# Designing a nanobody against a BolA family regulator

Our target was a BolA family transcriptional regulator from Pleurocapsales.

Target sequence: MISPEQVQTMIQERLSNAEVKVVGDGQHFEAIIISPDFVGKTRVKQHQIVYGALQSELASETIHALSLKTYTPEAWQANGQTV

Starting nanobody, numbered sequentially along the chain: EVQLVESGGGLVQPGGSLRLSCAASGRTDNIFLMAWYRQAPGKGRELVAGITNSGRTNYADSVKGRFTISRDNAKNTLYLQMNSLRPEDTAVYYCVAFAVVLGPDDPDESGIKKYWGQGTLVTVSS

This is the structural model for those sequences.
């Protein structure tokens, strides 16, 4: 069973410049990802970038379920939250 | 909705080659990963190979060096080139597409939907 910290580390290592927070119970995970690489991209494209980085784990079912919230750094600041 | 139609299965001798195709149609713009899975008689389903929409690939250890996954984006078609086939490669091969689905109540939230083809049988025997 994979931990939220392991999922967080995988995303951070594979998406440079991303700030990542992952919570979950080992089967269902929720991730918040902030990255300048999302600028100019639709939400679907932003999510495809993250899911694509995790293709092996999704295809093998190491990660059973993962929901995402993605932000540019500017959008994150406008949200009134800090990382 | 995504529709997947496999073709190219059949009977082949050990050491032979076969090329599977999977044509994707429908709402294909949300797909981020396509893959081949197989299920041998009496066994569970296993991943064979996957390819992202950017072209990054992964393979099961049992097929590395023998199988090549590829994708023709213009035709929305996934391929599996199978070389040096062995009797243990005998299975029903399924094409699978992984697509981003945004939640109806929270469009910032996402999930993954898997679409499966009906399968194509590959038999490796003399």
């Amino acid at each position: 069973m994979i931990s939220p910290e392991q999922v967080q580390t995988m995303i951070q290592e594979r998406l440079s410049n991303a700030e990542v927070k992952v919570v979950g119970d080992g089967q269902h995970f929720e991730a918040i990802i902030i990255s300048p690489d999302f600028v100019g991209k639709t939400r679907v494209k932003q999510h495809q970038i993250v899911y694509g980085a995790l293709q092996s784990e999704l295809a093998s079912e190491t990660i059973h379920a993962l929901s995402l919230k993605t932000y540019t750094p500017e959008a994150w600041q406008a949200n009134g939250q800090t990382v | 909705e995504v529709q997947l139609v496999e073709s190219g299965g059949g009977l082949v001798q050990p050491g032979g080659s076969l090329r599977l195709s999977c044509a994707a149609s429908g709402r294909t713009d949300n797909i981020f990963l396509m893959a081949w899975y197989r299920q041998a008689p009496g066994k569970g389903r296993e991943l064979v190979a996957g390819i992202t929409n950017s072209g990054r690939t992964n393979y099961a250890d049992s097929v590395k060096g023998r199988f090549t996954i590829s994708r023709d984006n213009a035709k929305n078609t996934l391929y599996l080139q199978m070389n040096s086939l062995r009797p243990e490669d005998t299975a029903v091969y399924y094409c699978v597409a992984f697509a981003v689905v945004l939640g109806p109540d929270d469009p910032d939230e996402s999930g993954i939907k898997k679409y499966w083809g009906q399968g194509t049988l590959v038999t490796v025997s003399s």

The structures and binding effects you will meet here may be plausible, but all were computed, not measured.

## 1. F98I

We began with the starting nanobody as the template, our name for the best design so far, and F98I in CDR3 came out far behind it in the prediction. The phenylalanine had only grazed target L58 and A59, yet with isoleucine the binder could not be placed reliably. Perhaps the ring supported the loop's shape.

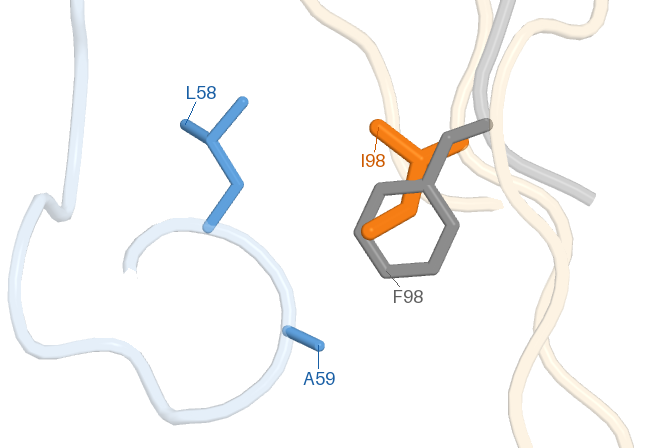
F98I beside target L58 and A59, with the old side chain gray, the new one orange and target residues blue. Here and below, any dashes link polar atoms that lie close in one sampled model; the description keeps to bonds found in a majority of the models.

## 2. S110Q

Further along CDR3, S110Q made the modelled interaction weaker. Serine had hydrogen-bonded to target H47, Y51 and the backbone of L68, whereas glutamine merely brushed them. Binder D106 also lost its salt bridge to target K69. The longer side chain probably did not fit.

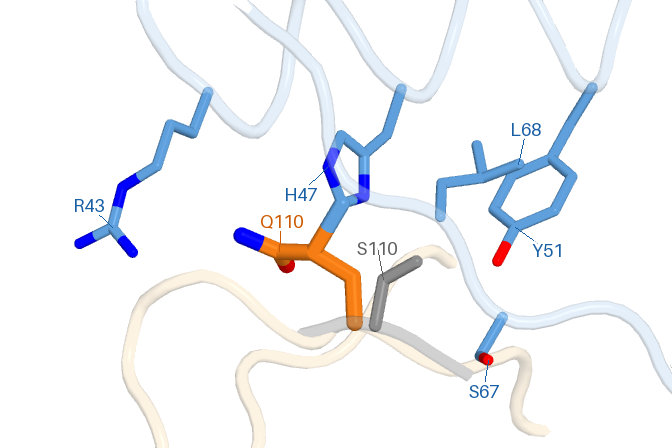
S110Q among target R43, H47, Y51, S67 and L68.

## 3. I31V and R56S

Pairing I31V in CDR1 with R56S in CDR2 left the prediction level, and the template stayed. Position 31 kept its backbone hydrogen bond to target Q48. At 56, serine gave up arginine's bond to the backbone of target G52 and added one to Q55, possibly an even trade.

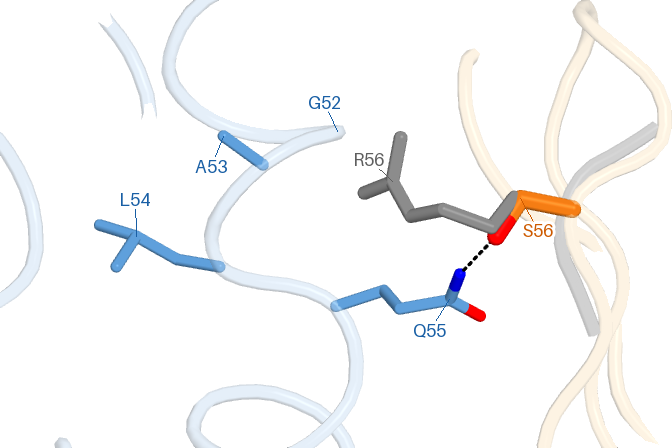
R56S beside target G52, A53, L54 and Q55.

## 4. N30I

With N30I in CDR1, the binder was about as likely to bind, by the model. The hydrogen bond to target Q48 came from the backbone and survived the change to a nonpolar side chain. Binder S110 lost its bond to the backbone of target L68, at no evident cost. The mutation was not kept.

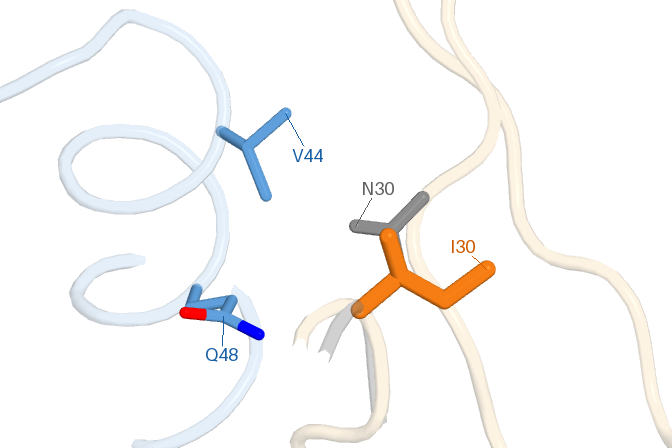
N30I near target V44 and Q48.

## 5. D29S and R56S

R56S returned alongside D29S in CDR1, and this variant came out ahead in the prediction. Position 29 retained its backbone bond to target Q48, while position 56 again exchanged a bond to target G52 for another to Q55. Neither mutation was tested alone, so we cannot divide the credit. Both entered the template.

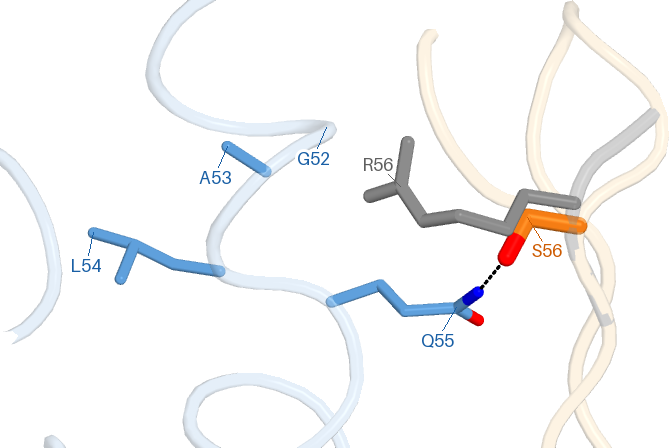
R56S with target residues G52 through Q55.

## 6. S110L

The CDR3 mutation S110L was far inferior by the score. Serine had nestled against target H47 and hydrogen-bonded to H47, Y51 and L68; with leucine, no dependable binding arrangement emerged. A bulky, branched group presumably kept the loop from approaching the target's strand.

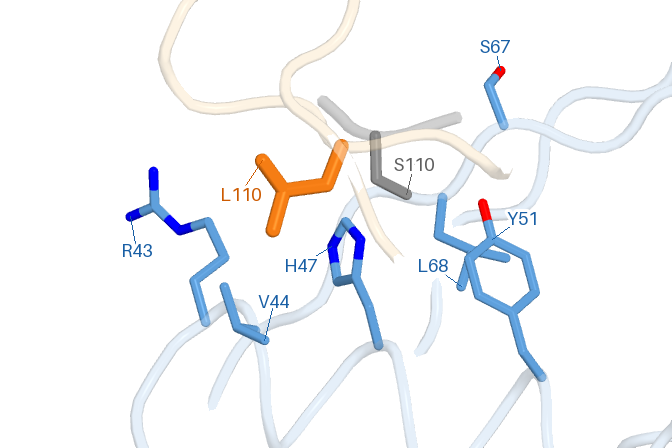
S110L with target R43, V44, H47, Y51, S67 and L68.

## 7. E109K

Reversing a CDR3 charge with E109K made no real difference to the prediction. Glutamate had rested against target K69. Lysine kept that contact, reached target S67 and formed a salt bridge with E30, while binder L102 lost touch with target R43. An attractive charge pair was thus no guarantee of progress, and E109 remained.

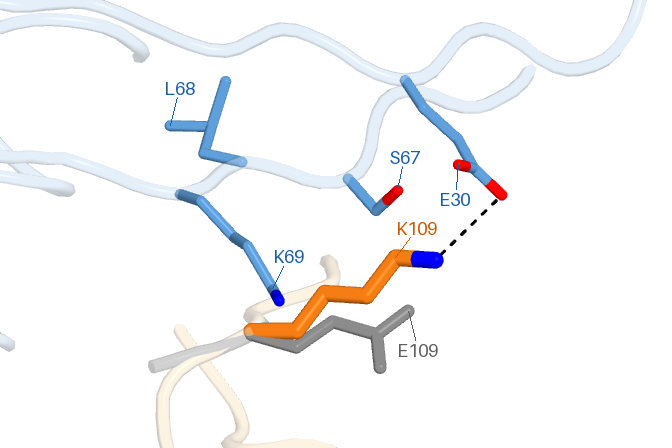
E109K beside target E30, S67, L68 and K69.

## 8. D108E

Next door, D108E tied with the template by the score and was set aside. Aspartate had formed a salt bridge with target R43, while the longer glutamate found no lasting partner. That bridge apparently contributed little, as often happens when water competes for the charges.

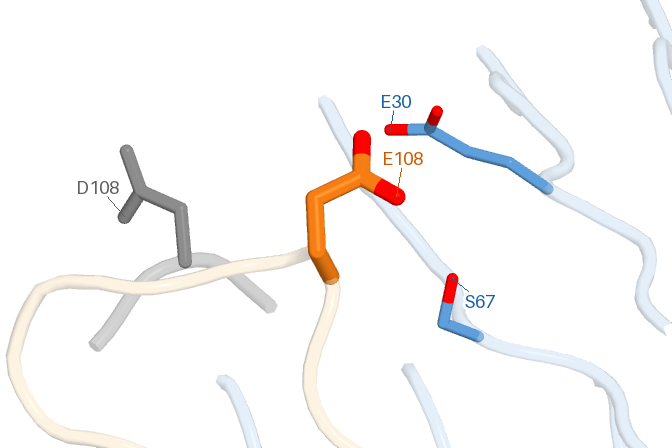
D108E near target E30 and S67, with the old binder laid onto the new pose.

## 9. S29L and F98W

Combining S29L in CDR1 with F98W in CDR3 made the modelled interaction much weaker. Leucine preserved the backbone bond to target Q48, and tryptophan pressed against target A59, which phenylalanine had only skimmed. Binder L102 lost its contact with target R43. The larger ring may have shifted CDR3, although we cannot rule out S29L as the cause.

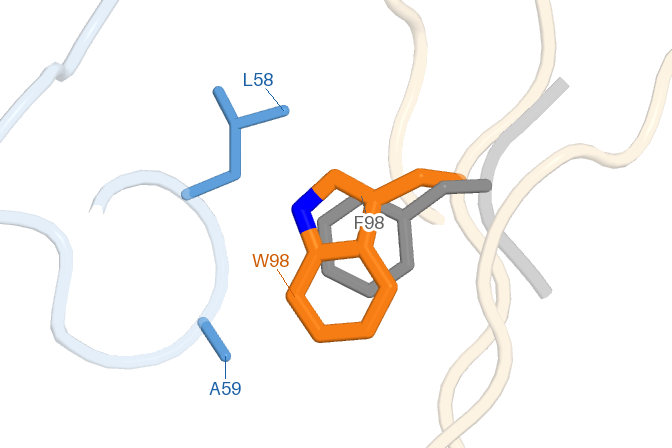
F98W next to target L58 and A59.

## 10. S110G

Removing a CDR3 side chain with S110G left the modelled interaction essentially unchanged. The serine hydroxyl's bonds vanished, as did a bond from binder S56 to target Q55, but glycine's backbone bonded to target Y51 and L68. Taken with glutamine and leucine, this suggested that smallness mattered more here than the hydroxyl. The template kept serine.

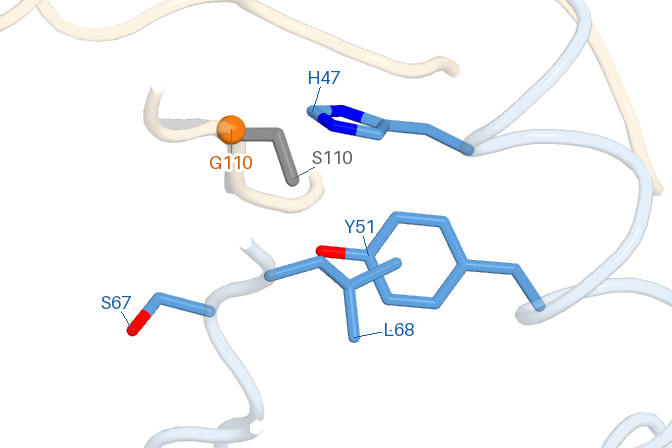
S110G among target H47, Y51, S67 and L68.

## 11. F32I

In CDR1, F32I made the nanobody far less likely to bind, by the model. Phenylalanine had lain against target Q48, Y51 and L58, and without it the complex became uncertain. Isoleucine is also hydrophobic, but probably could not cover this patch as a broad, flat ring did.

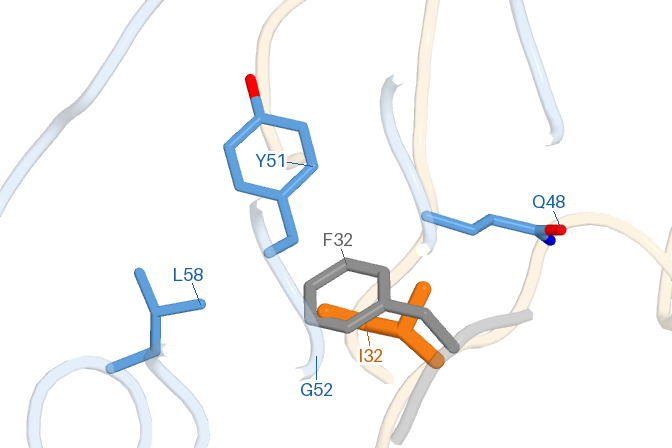
F32I beside target Q48, Y51, G52 and L58.

## 12. K114Y

Near the end of CDR3, K114Y fell behind in the prediction. Lysine's salt bridge to target E61 gave way to a glancing contact between tyrosine and target H64. Binder R45 paired with E61 instead, but that apparently did not make up for the lost lysine.

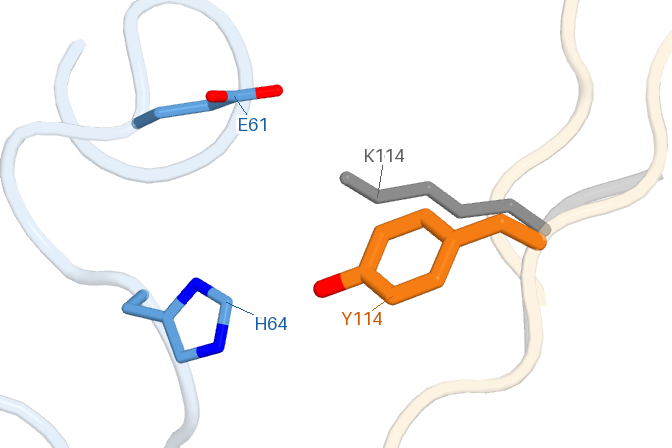
K114Y with target E61 and H64.

## 13. G111I

G111I, also in CDR3, proved inferior by the score. Glycine had lightly touched target Y51 and L66, and isoleucine added only a faint contact with S67. Elsewhere, binder N58 gained a hydrogen bond to target S56, and binder L102 left target R43. The loop may have needed glycine's backbone freedom.

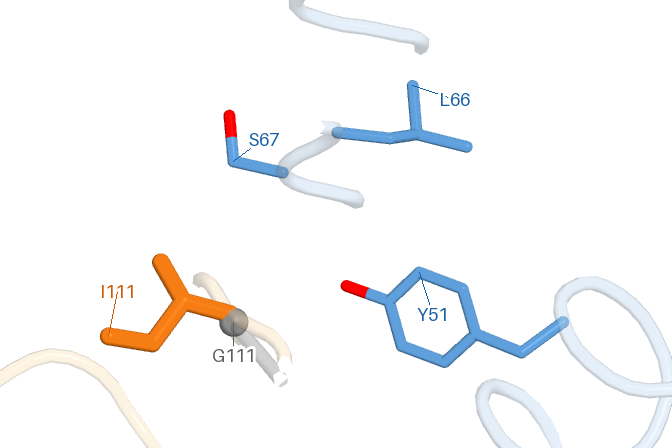
G111I near target Y51, L66 and S67.

## 14. A99S

Adding a hydroxyl to CDR3 with A99S made the modelled interaction stronger. Neither alanine nor serine touched the target consistently, so the contacts did not explain the gain. Serine might have steadied the loop from within. It joined the template.

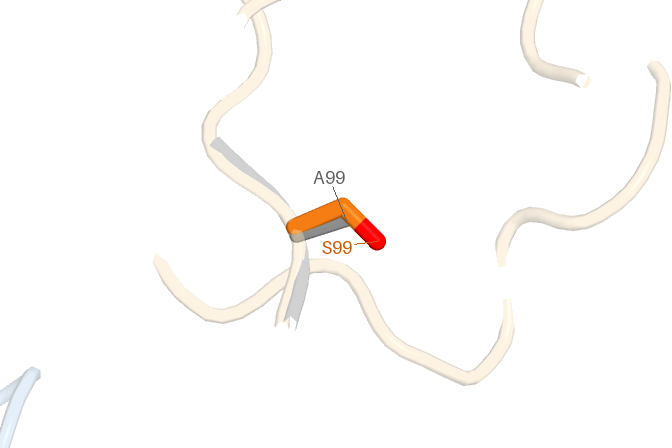
A99S, with no target residue close enough to be drawn.

## 15. I112L

Exchanging isomers in CDR3 with I112L put the variant far behind in the prediction. Both side chains sat against target Y51 and L58, but binder S56 lost its hydrogen bonds to target Q55. Moving the branch point may have tilted the binder enough to disturb CDR2.

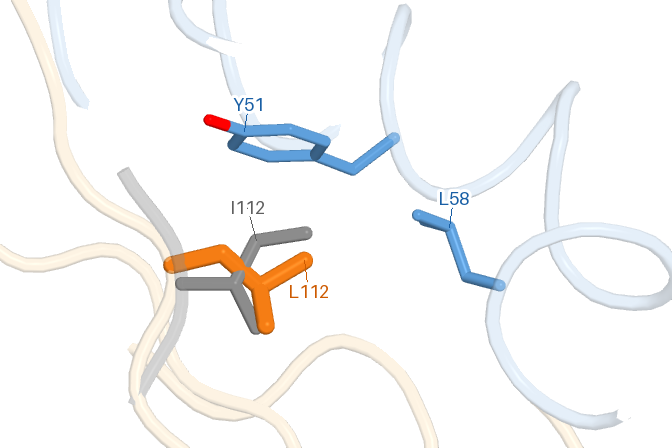
I112L beside target Y51 and L58.

## 16. L102F

With L102F in CDR3, the design was far superior by the score. Leucine had contacted target R43 and V44, and phenylalanine extended that reach to H47. Binder D108 also settled against target R43, and binder S110 gained a backbone bond to target Y51. The larger aromatic surface probably seated the loop more snugly. This variant became the template.

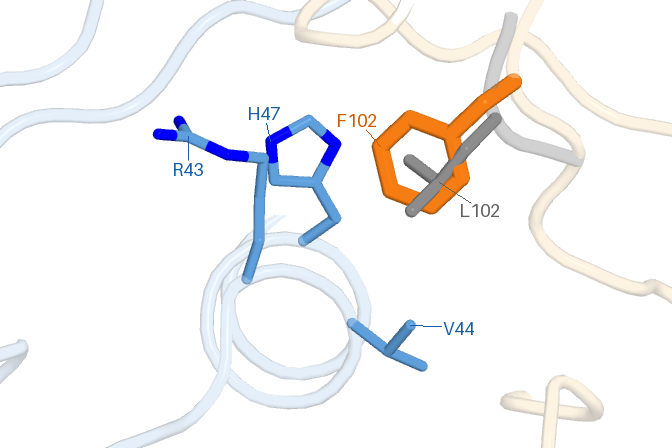
L102F with target R43, V44 and H47.

## 17. S56I and I112V

Together, S56I in CDR2 and I112V in CDR3 drew level in the prediction and were not carried forward. I56 held target Q55 only through its backbone, and V112 kept target Y51 but lost L58. Binder G111 gained a backbone bond to target Y51, while binder T52 slipped off target G52. Valine, unlike leucine, branches where isoleucine does, which may explain the tolerance, though the paired mutation clouded the comparison.

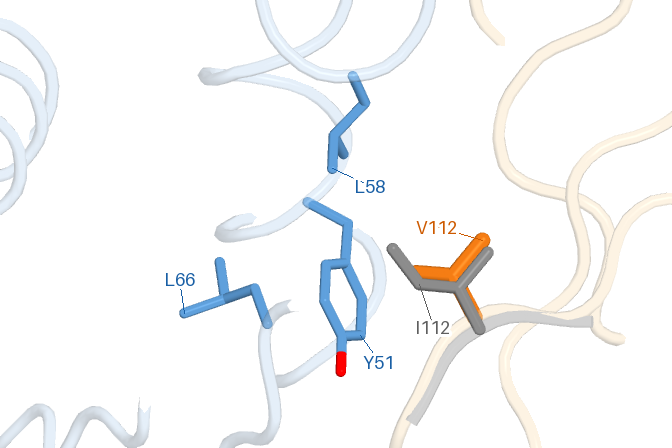
I112V near target Y51, L58 and L66.

## 18. N53D

N53D in CDR2 left the nanobody neither more nor less likely to bind, by the model. Asparagine had scarcely reached target Q48, whereas aspartate formed a salt bridge with target K45. Binder N30 lost its backbone bond to target Q48, perhaps cancelling any benefit. The template stood.

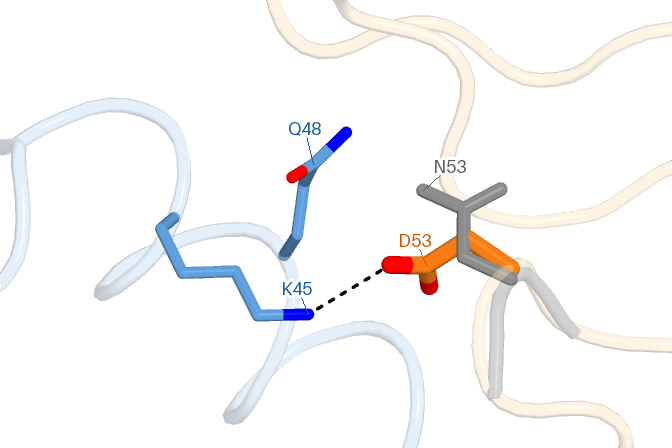
N53D beside target K45 and Q48.

## What this target wants from a binder

The best design carried D29S, R56S, A99S and L102F, and came out far ahead of the start in the prediction, with a confidently modelled interface.

Final sequence: EVQLVESGGGLVQPGGSLRLSCAASGRTSNIFLMAWYRQAPGKGRELVAGITNSGSTNYADSVKGRFTISRDNAKNTLYLQMNSLRPEDTAVYYCVAFSVVFGPDDPDESGIKKYWGQGTLVTVSS

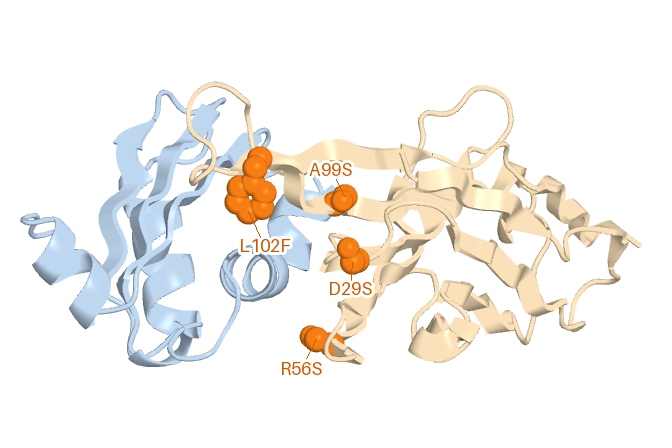
The whole final complex, with the target pale blue, the binder pale orange and side chains that differ from the start as orange spheres.

So what should you take away? The predictions favored aromatic rings against the target's helical surface: binder F32 on Q48, Y51 and L58, and binder F102 on R43, V44 and H47. They also favored keeping the binder's F98, an isoleucine or possibly valine at 112, and K114 opposite target E61.

Where CDR3 met target Y51 and the strand around L68, the model preferred small residues: serine or glycine at 110, and glycine at 111. Serine was favored at binder 99 and, as a pair, at 29 and 56. Binder positions 29 to 31 held target Q48 through their backbones, whichever side chains were tried there.

The changes to avoid, by these predictions, were bulk at 110 or 111, leucine at 112, and loss of the rings at 32 or 98. New salt bridges to target E30 or K45 brought no predicted gain, so fit appeared to matter more than additional charge pairs.